Interviewer: What surface of the target does this binder cover?

Designer: The target is a STAS domain-containing protein from Streptomyces. The binder, a nanobody, covers its N-terminal strand and the neighboring helix, mostly with the CDR3 loop. All the structures and binding effects described here are computed predictions, not laboratory measurements.

Interviewer: The target sequence is: MLVLTGPVARDEVTGHCDDLRGLLEVTGLGIVIVDVAGLGPPGLWAVELLARLELTARRAGARIRLRNVGPALRALLDLVGLRFQLERQAEQGEPASGVEEAVQTADPAL

The starting nanobody is: DVQLVESGGGLVQPGGSLRLSCAASGFTLSNYVMGWFRQAPGKEREFIGAISGAGGSTYYADSEQGRFTISRDNSKNTLYLQMNSLRPEDTAVYYCAKARSQYVVNLDPPFYNYWGQGTLVTVSS

Predicted structure:
Amino acid sequence: MLVLTGPVARDEVTGHCDDLRGLLEVTGLGIVIVDVAGLGPPGLWAVELLARLELTARRAGARIRLRNVGPALRALLDLVGLRFQLERQAEQGEPASGVEEAVQTADPAL
Amino acid sequence: DVQLVESGGGLVQPGGSLRLSCAASGFTLSNYVMGWFRQAPGKEREFIGAISGAGGSTYYADSEQGRFTISRDNSKNTLYLQMNSLRPEDTAVYYCAKARSQYVVNLDPPFYNYWGQGTLVTVSS
């Protein structure tokens, strides 16, 4: 599992992608859980970072799955039409939405 | 060249507190993700938490529930783990580790390329 933390400057985006690429090369994982709670206020640059990370993962034969996606980031992802896999997280108290693809959890219907 | 030296372990009573230190040499600690791990007898090495590079953001394993705090002193190139409300099940060898990454935290031991020798923490009456 990977965790993104703290604010990310534009010139650090390449470093984040390099970190992800190196980890995928070592592990060969098909799905990487990426926790986004620590990224700070969502904006279009946050969407750009996540898009770059997903592209990096796909070029390595993997996908990212987002954890702790807040309502504001979810709305931005819906607006721009980007599809990410989401990991359900009890911290939010309800399932994340905006990106649904191959839902893997068989959560009880509540 | 790169070295990590843990200290501050010892015997402590349940409910007590302990602060571990990890002195780093051969690299600038604040340029890398640094992690704390522990290994109880007969168990695998367990991730406790990490602190990211220049921003110093922290991430903790869900199991810790706010009892532990990671900090660093960049002027001393030293990482800390403050442990509160200690329980007998916290008995383990505690390790600090340097990640290969600067920004992205990984919970898995193989992604940490340098490790300290460990310091033993025993929580017992």

Numbering runs sequentially along each chain, without an antibody scheme. In the binder's CDR3, V104 sits against target L2, L4, H16 and D19, and its backbone hydrogen-bonds to D19. Would you expect V to I at position 104 to loosen the hold?

Designer: No, it is predicted to tighten it greatly. Isoleucine keeps those contacts and also reaches target L20. Its extra carbon probably fills hydrophobic space between strand and helix. This variant becomes the current lead.

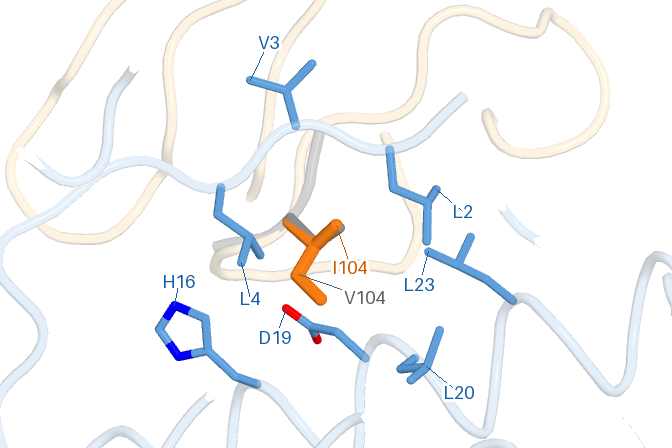
V to I at position 104, with the old side chain gray, the new one orange, and target residues including L2, L4, H16, D19 and L20 blue. Only one of the repeated predictions is pictured each time, with dashes for its possible hydrogen bonds; the description keeps to bonds found in a majority of the models.

Interviewer: Binder Q102 hydrogen-bonds to target D19 through its backbone. Is the variant with Q to W at position 102 predicted to bind more strongly?

Designer: No, it is predicted to bind far more weakly, and no reliable bound arrangement emerges. A backbone contact alone doesn't explain that, though the bulky ring might disturb the loop's shape.

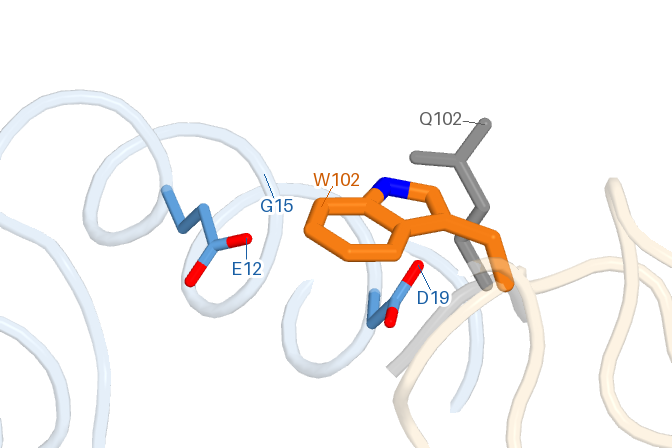
Q to W at position 102, overlaid on the earlier design's pose, with target E12, G15 and D19.

Interviewer: In the binder's CDR2, Y59 rests on target V3. Give a verdict on Y to M at position 59: tighter, looser or the same?

Designer: Looser, by prediction. Methionine still touches V3, but binder V105 loses its packing against that residue. The aromatic ring may help organize this patch along the strand, so tyrosine stays.

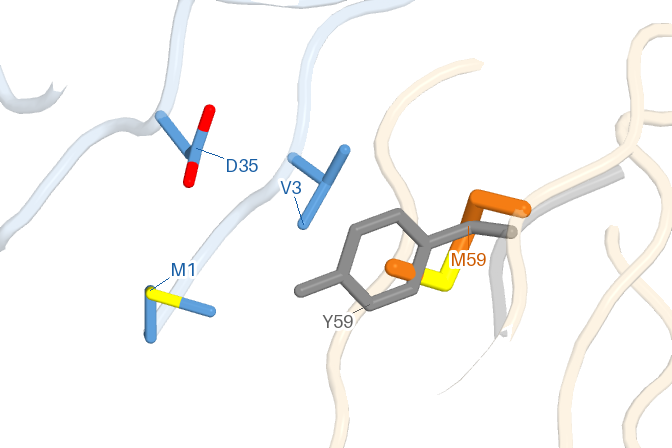
Y to M at position 59, with target M1, V3 and D35.

Interviewer: Back in CDR3, N106 lies against target L2. N to S at position 106: good idea or bad idea for binding?

Designer: Good idea, as predicted affinity rises sharply. Serine only grazes target M1 and L2, so added packing is an unlikely cause. A smaller side chain may let the loop settle more comfortably beside the strand. The current lead now carries I104 and S106.

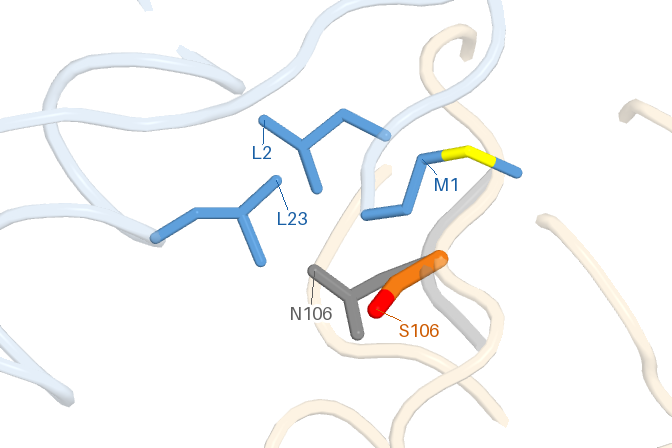
N to S at position 106, with target M1, L2 and L23.

Interviewer: Starting from that serine and its light contact with target M1 and L2, is S to H at position 106 an upgrade?

Designer: No, a large predicted downgrade. Histidine presses against target L2 and L23, but fitting a ring there may push the loop from its preferred position. Touching more of the target need not mean fitting it better.

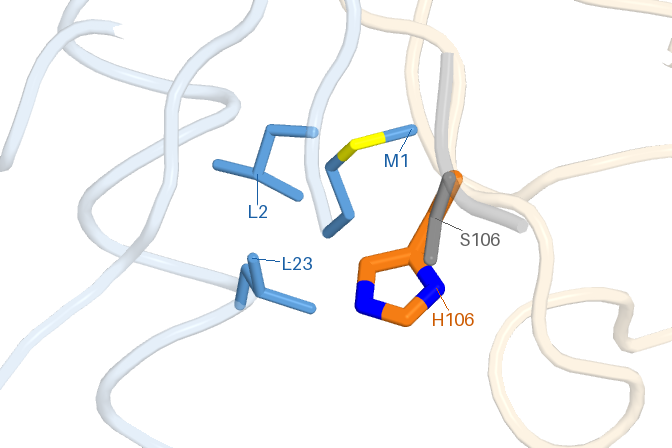
S to H at position 106, with target M1, L2 and L23.

Interviewer: Binder Y103 lies across E12, G15, H16 and D19 of the target helix, with a backbone hydrogen bond to D19. Tell me whether Y to A at position 103 affects binding.

Designer: It seems to: modelled binding weakens greatly, and the binder's placement becomes uncertain. Target G15 has no side chain, leaving a shallow patch that a flat ring can cover. Alanine is probably too small for that job.

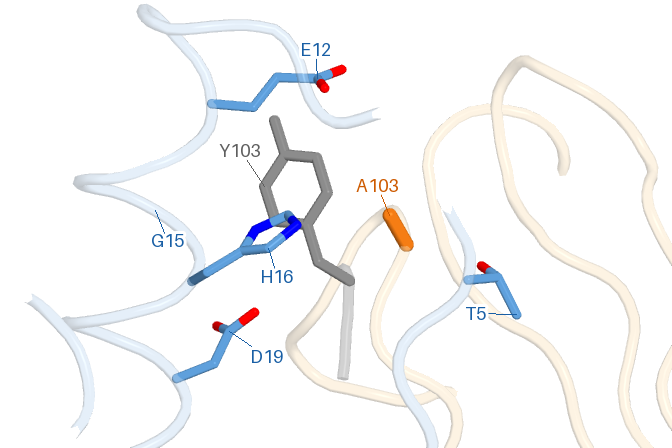
Y to A at position 103, with target T5, E12, G15, H16 and D19.

Interviewer: Binder L29, in CDR1, has no consistent target contact. Binder L107 rests against target M1, and their backbones share a hydrogen bond. Would you expect L to F at position 29, together with L to T at position 107, to loosen the hold?

Designer: No, the pair is predicted to tighten it. T107 keeps the backbone bond and adds a side-chain hydrogen bond to the backbone of M1, while binder R100 gains contact with target L23. F29 still has no lasting contact. The new bond is a plausible cause, but neither mutation is tested alone. Both join the current lead.

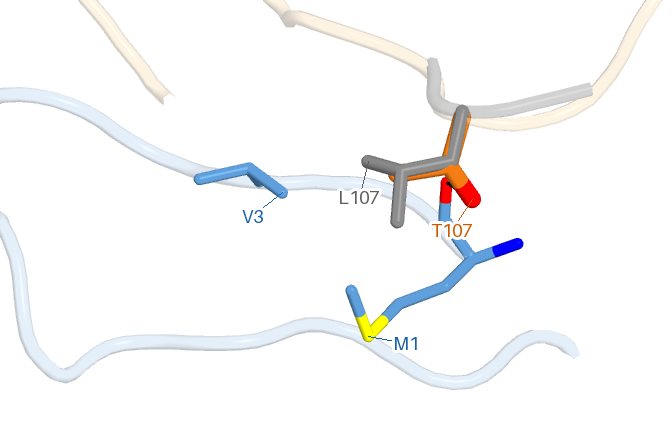
L to T at position 107, with target M1 and V3.

Interviewer: Binder Q102 and Y103 both bond to target D19 through their backbones, and the tyrosine covers the helix around G15. Is the variant with Q to W at position 102 and Y to I at position 103 predicted to bind more strongly?

Designer: No, far more weakly, with no dependable placement in the prediction. The tryptophan is already harmful alone in an earlier lead, and losing the tyrosine ring may add to that, but isoleucine's share can't be separated out.

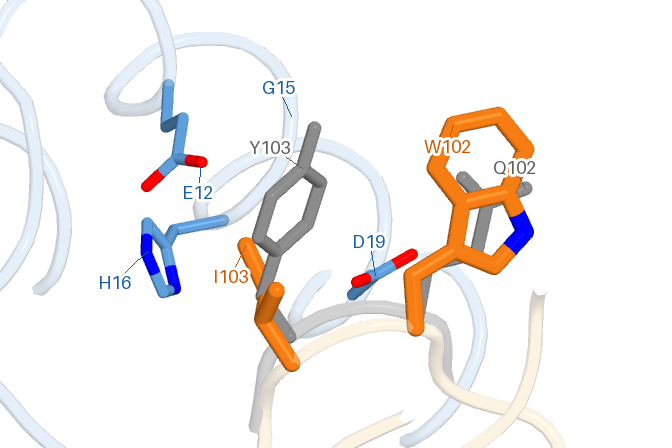
Q to W at position 102 and Y to I at position 103, with target E12, G15, H16 and D19.

Interviewer: Take that same tyrosine, on target E12, G15, H16 and D19. What is the verdict on Y to E at position 103: tighter, looser or the same?

Designer: Much looser, as computed. Glutamate keeps the backbone bond and touches G15 and H16, but it brings a negative charge close to target E12. Binder S57 also loses its contact with target T5, and binder I104 with target L20. Repulsion and the missing ring probably both contribute.

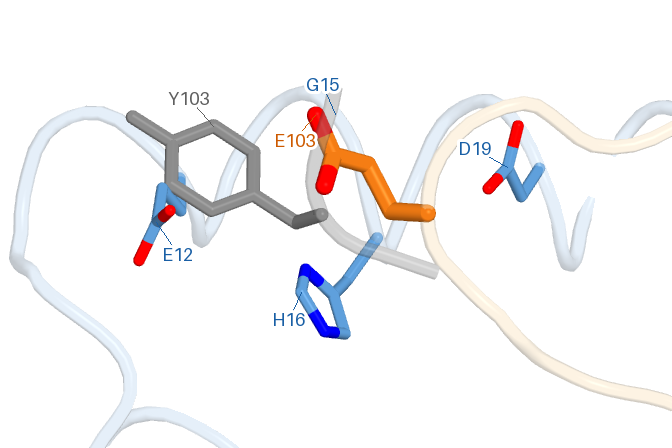
Y to E at position 103, with target E12, G15, H16 and D19.

Interviewer: Binder S106 still just brushes target M1 and L2. S to Y at position 106: good idea or bad idea?

Designer: Bad idea; predicted binding drops steeply. Tyrosine contacts target L2 and L23 and hydrogen-bonds to the backbone of D19. Meanwhile, binder R100 comes away from target L23, and binder I104 from target L20. As with histidine, bulk here seems to cost more than its new contacts return.

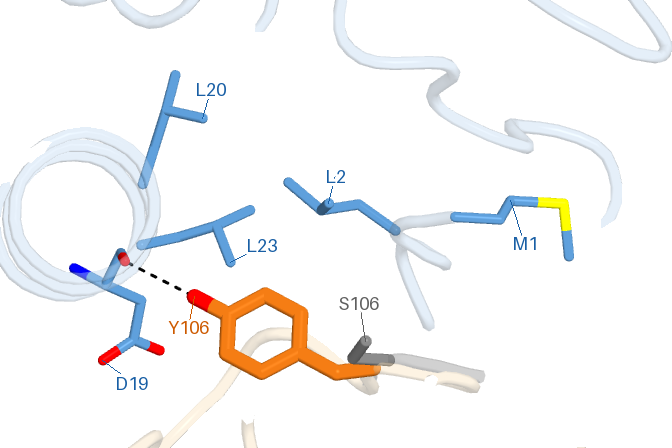
S to Y at position 106, with target M1, L2, D19, L20 and L23.

Interviewer: Binder T107 hydrogen-bonds to the backbone of target M1 through both its backbone and its side chain. Is T to F at position 107 an upgrade?

Designer: No, a severe predicted downgrade, and the complex is too uncertain to read contacts from. Phenylalanine lacks the hydroxyl, but so does the original leucine, which still sits against M1. The ring may therefore also be too bulky for the end of the strand.

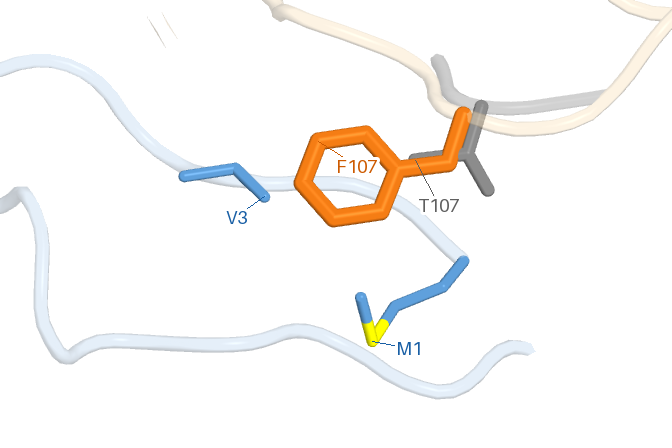
T to F at position 107, with target M1 and V3.

Interviewer: In CDR2, binder S57 touches target T5. Tell me whether S to R at position 57 affects binding.

Designer: It doesn't appear to in the prediction. Arginine lies against target T5 and G6 and hydrogen-bonds to the backbones of T5 and P7. The cost of ordering a long, flexible side chain may cancel those gains. The current lead keeps serine.

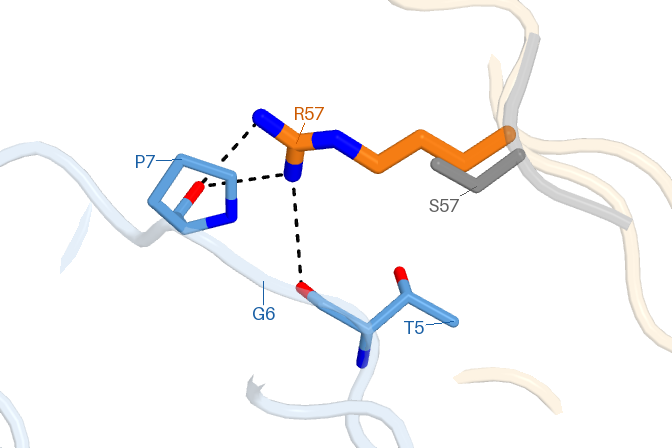
S to R at position 57, with target T5, G6 and P7.

Interviewer: Binder I104 nestles among target L2, L4, H16, D19 and L20. Would you expect I to Y at position 104 to loosen the hold?

Designer: Yes, the modelled hold loosens greatly. Tyrosine reaches target L23 and V32 and bonds to the backbone of H16, but its own backbone bond to D19 is gone. Binder S101 rearranges its contacts, and binder S57 and V105 lose their packing on target T5 and V3. The pocket seems to suit isoleucine, while tyrosine overfills it.

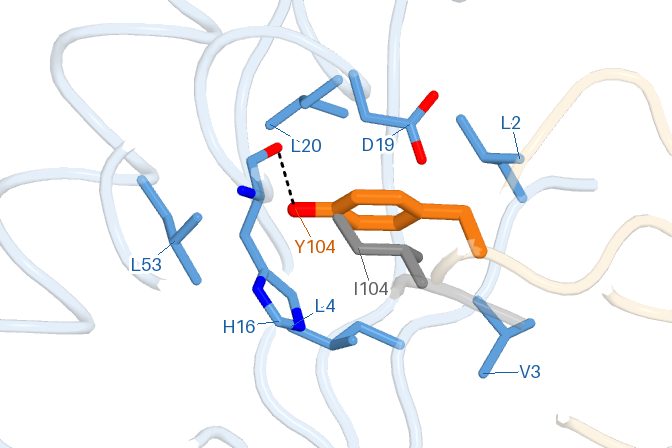
I to Y at position 104, with target residues including L2, L4, H16, D19, L20 and L53.

Interviewer: R100, in the binder's CDR3, leans on L23 and V26 of the target helix. Is the variant with R to H at position 100 predicted to bind more strongly?

Designer: No, it is expected to bind more weakly. Histidine touches the same residues, so the contacts don't explain the drop. Perhaps its rigid polar ring suits this hydrophobic patch less well than arginine's flexible carbon chain.

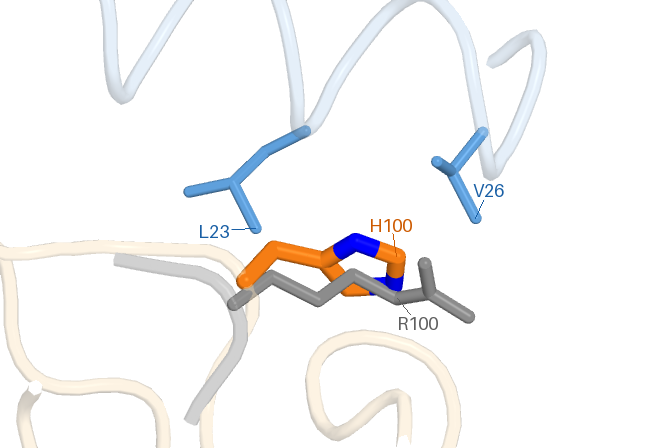
R to H at position 100, with target L23 and V26.

Interviewer: With that arginine still on target L23 and V26, give a verdict on R to L at position 100.

Designer: About the same predicted binding. Leucine keeps both contacts, which suggests that nonpolar packing matters more here than positive charge. Arginine stays in the current lead.

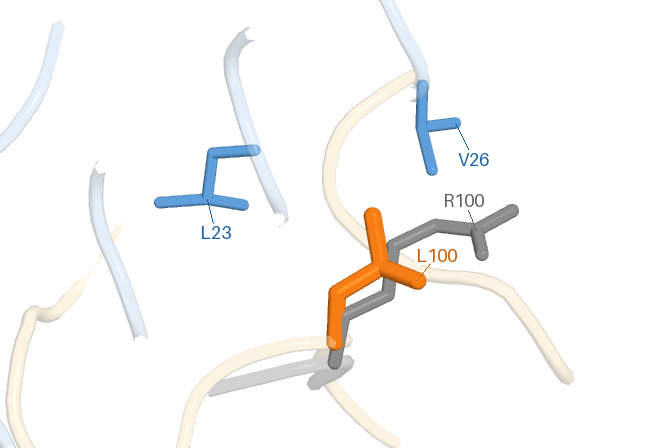
R to L at position 100, with target L23 and V26.

Interviewer: Binder S57 meets target T5, and binder R100 meets target L23 and V26. S to L at position 57 plus R to M at position 100: good idea or bad idea?

Designer: Bad idea; computed binding drops. Both new side chains keep the same partners, so the contacts offer no explanation, and either mutation or both could be responsible. Neither is kept.

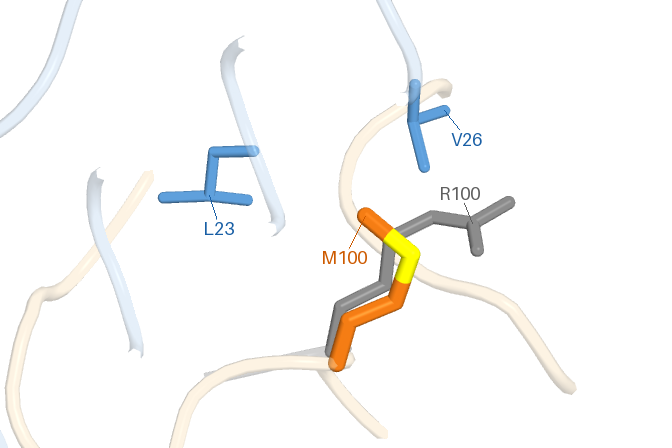
R to M at position 100, with target L23 and V26.

Interviewer: Which design comes out best overall?

Designer: The one with L to F at position 29, V to I at position 104, N to S at position 106 and L to T at position 107. It is predicted to bind far better than the start, with a confidently modelled interface. Its sequence is: DVQLVESGGGLVQPGGSLRLSCAASGFTFSNYVMGWFRQAPGKEREFIGAISGAGGSTYYADSEQGRFTISRDNSKNTLYLQMNSLRPEDTAVYYCAKARSQYIVSTDPPFYNYWGQGTLVTVSS

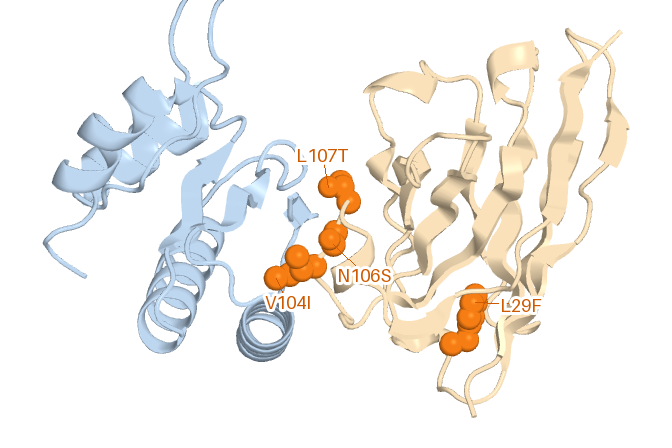
The whole final complex, with the target pale blue, the binder pale orange and the side chains that differ from the start as orange spheres.

Interviewer: So what does this target want from a binder?

Designer: The predictions favor a CDR3 that grips strand and helix together. The backbone of binder positions 102 to 104 hydrogen-bonds to target D19, while binder V105 and T107 pair with the backbones of target V3 and M1.

Among binder side chains, they favor tyrosine at 103 to cover the helix, isoleucine at 104 to fill the hydrophobic pocket, and a small residue such as serine at 106. Threonine at 107 offers an extra hydrogen bond, though its benefit is seen only alongside F29. Around that core, they favor tyrosine at 59 beside the strand and arginine or leucine at 100 against target L23 and V26.

They disfavor large rings at 102, 104, 106 and 107, histidine at 100, and losing the ring at 103, including for a negative charge near target E12. Extra contacts appear to help only when the rest of the loop stays seated.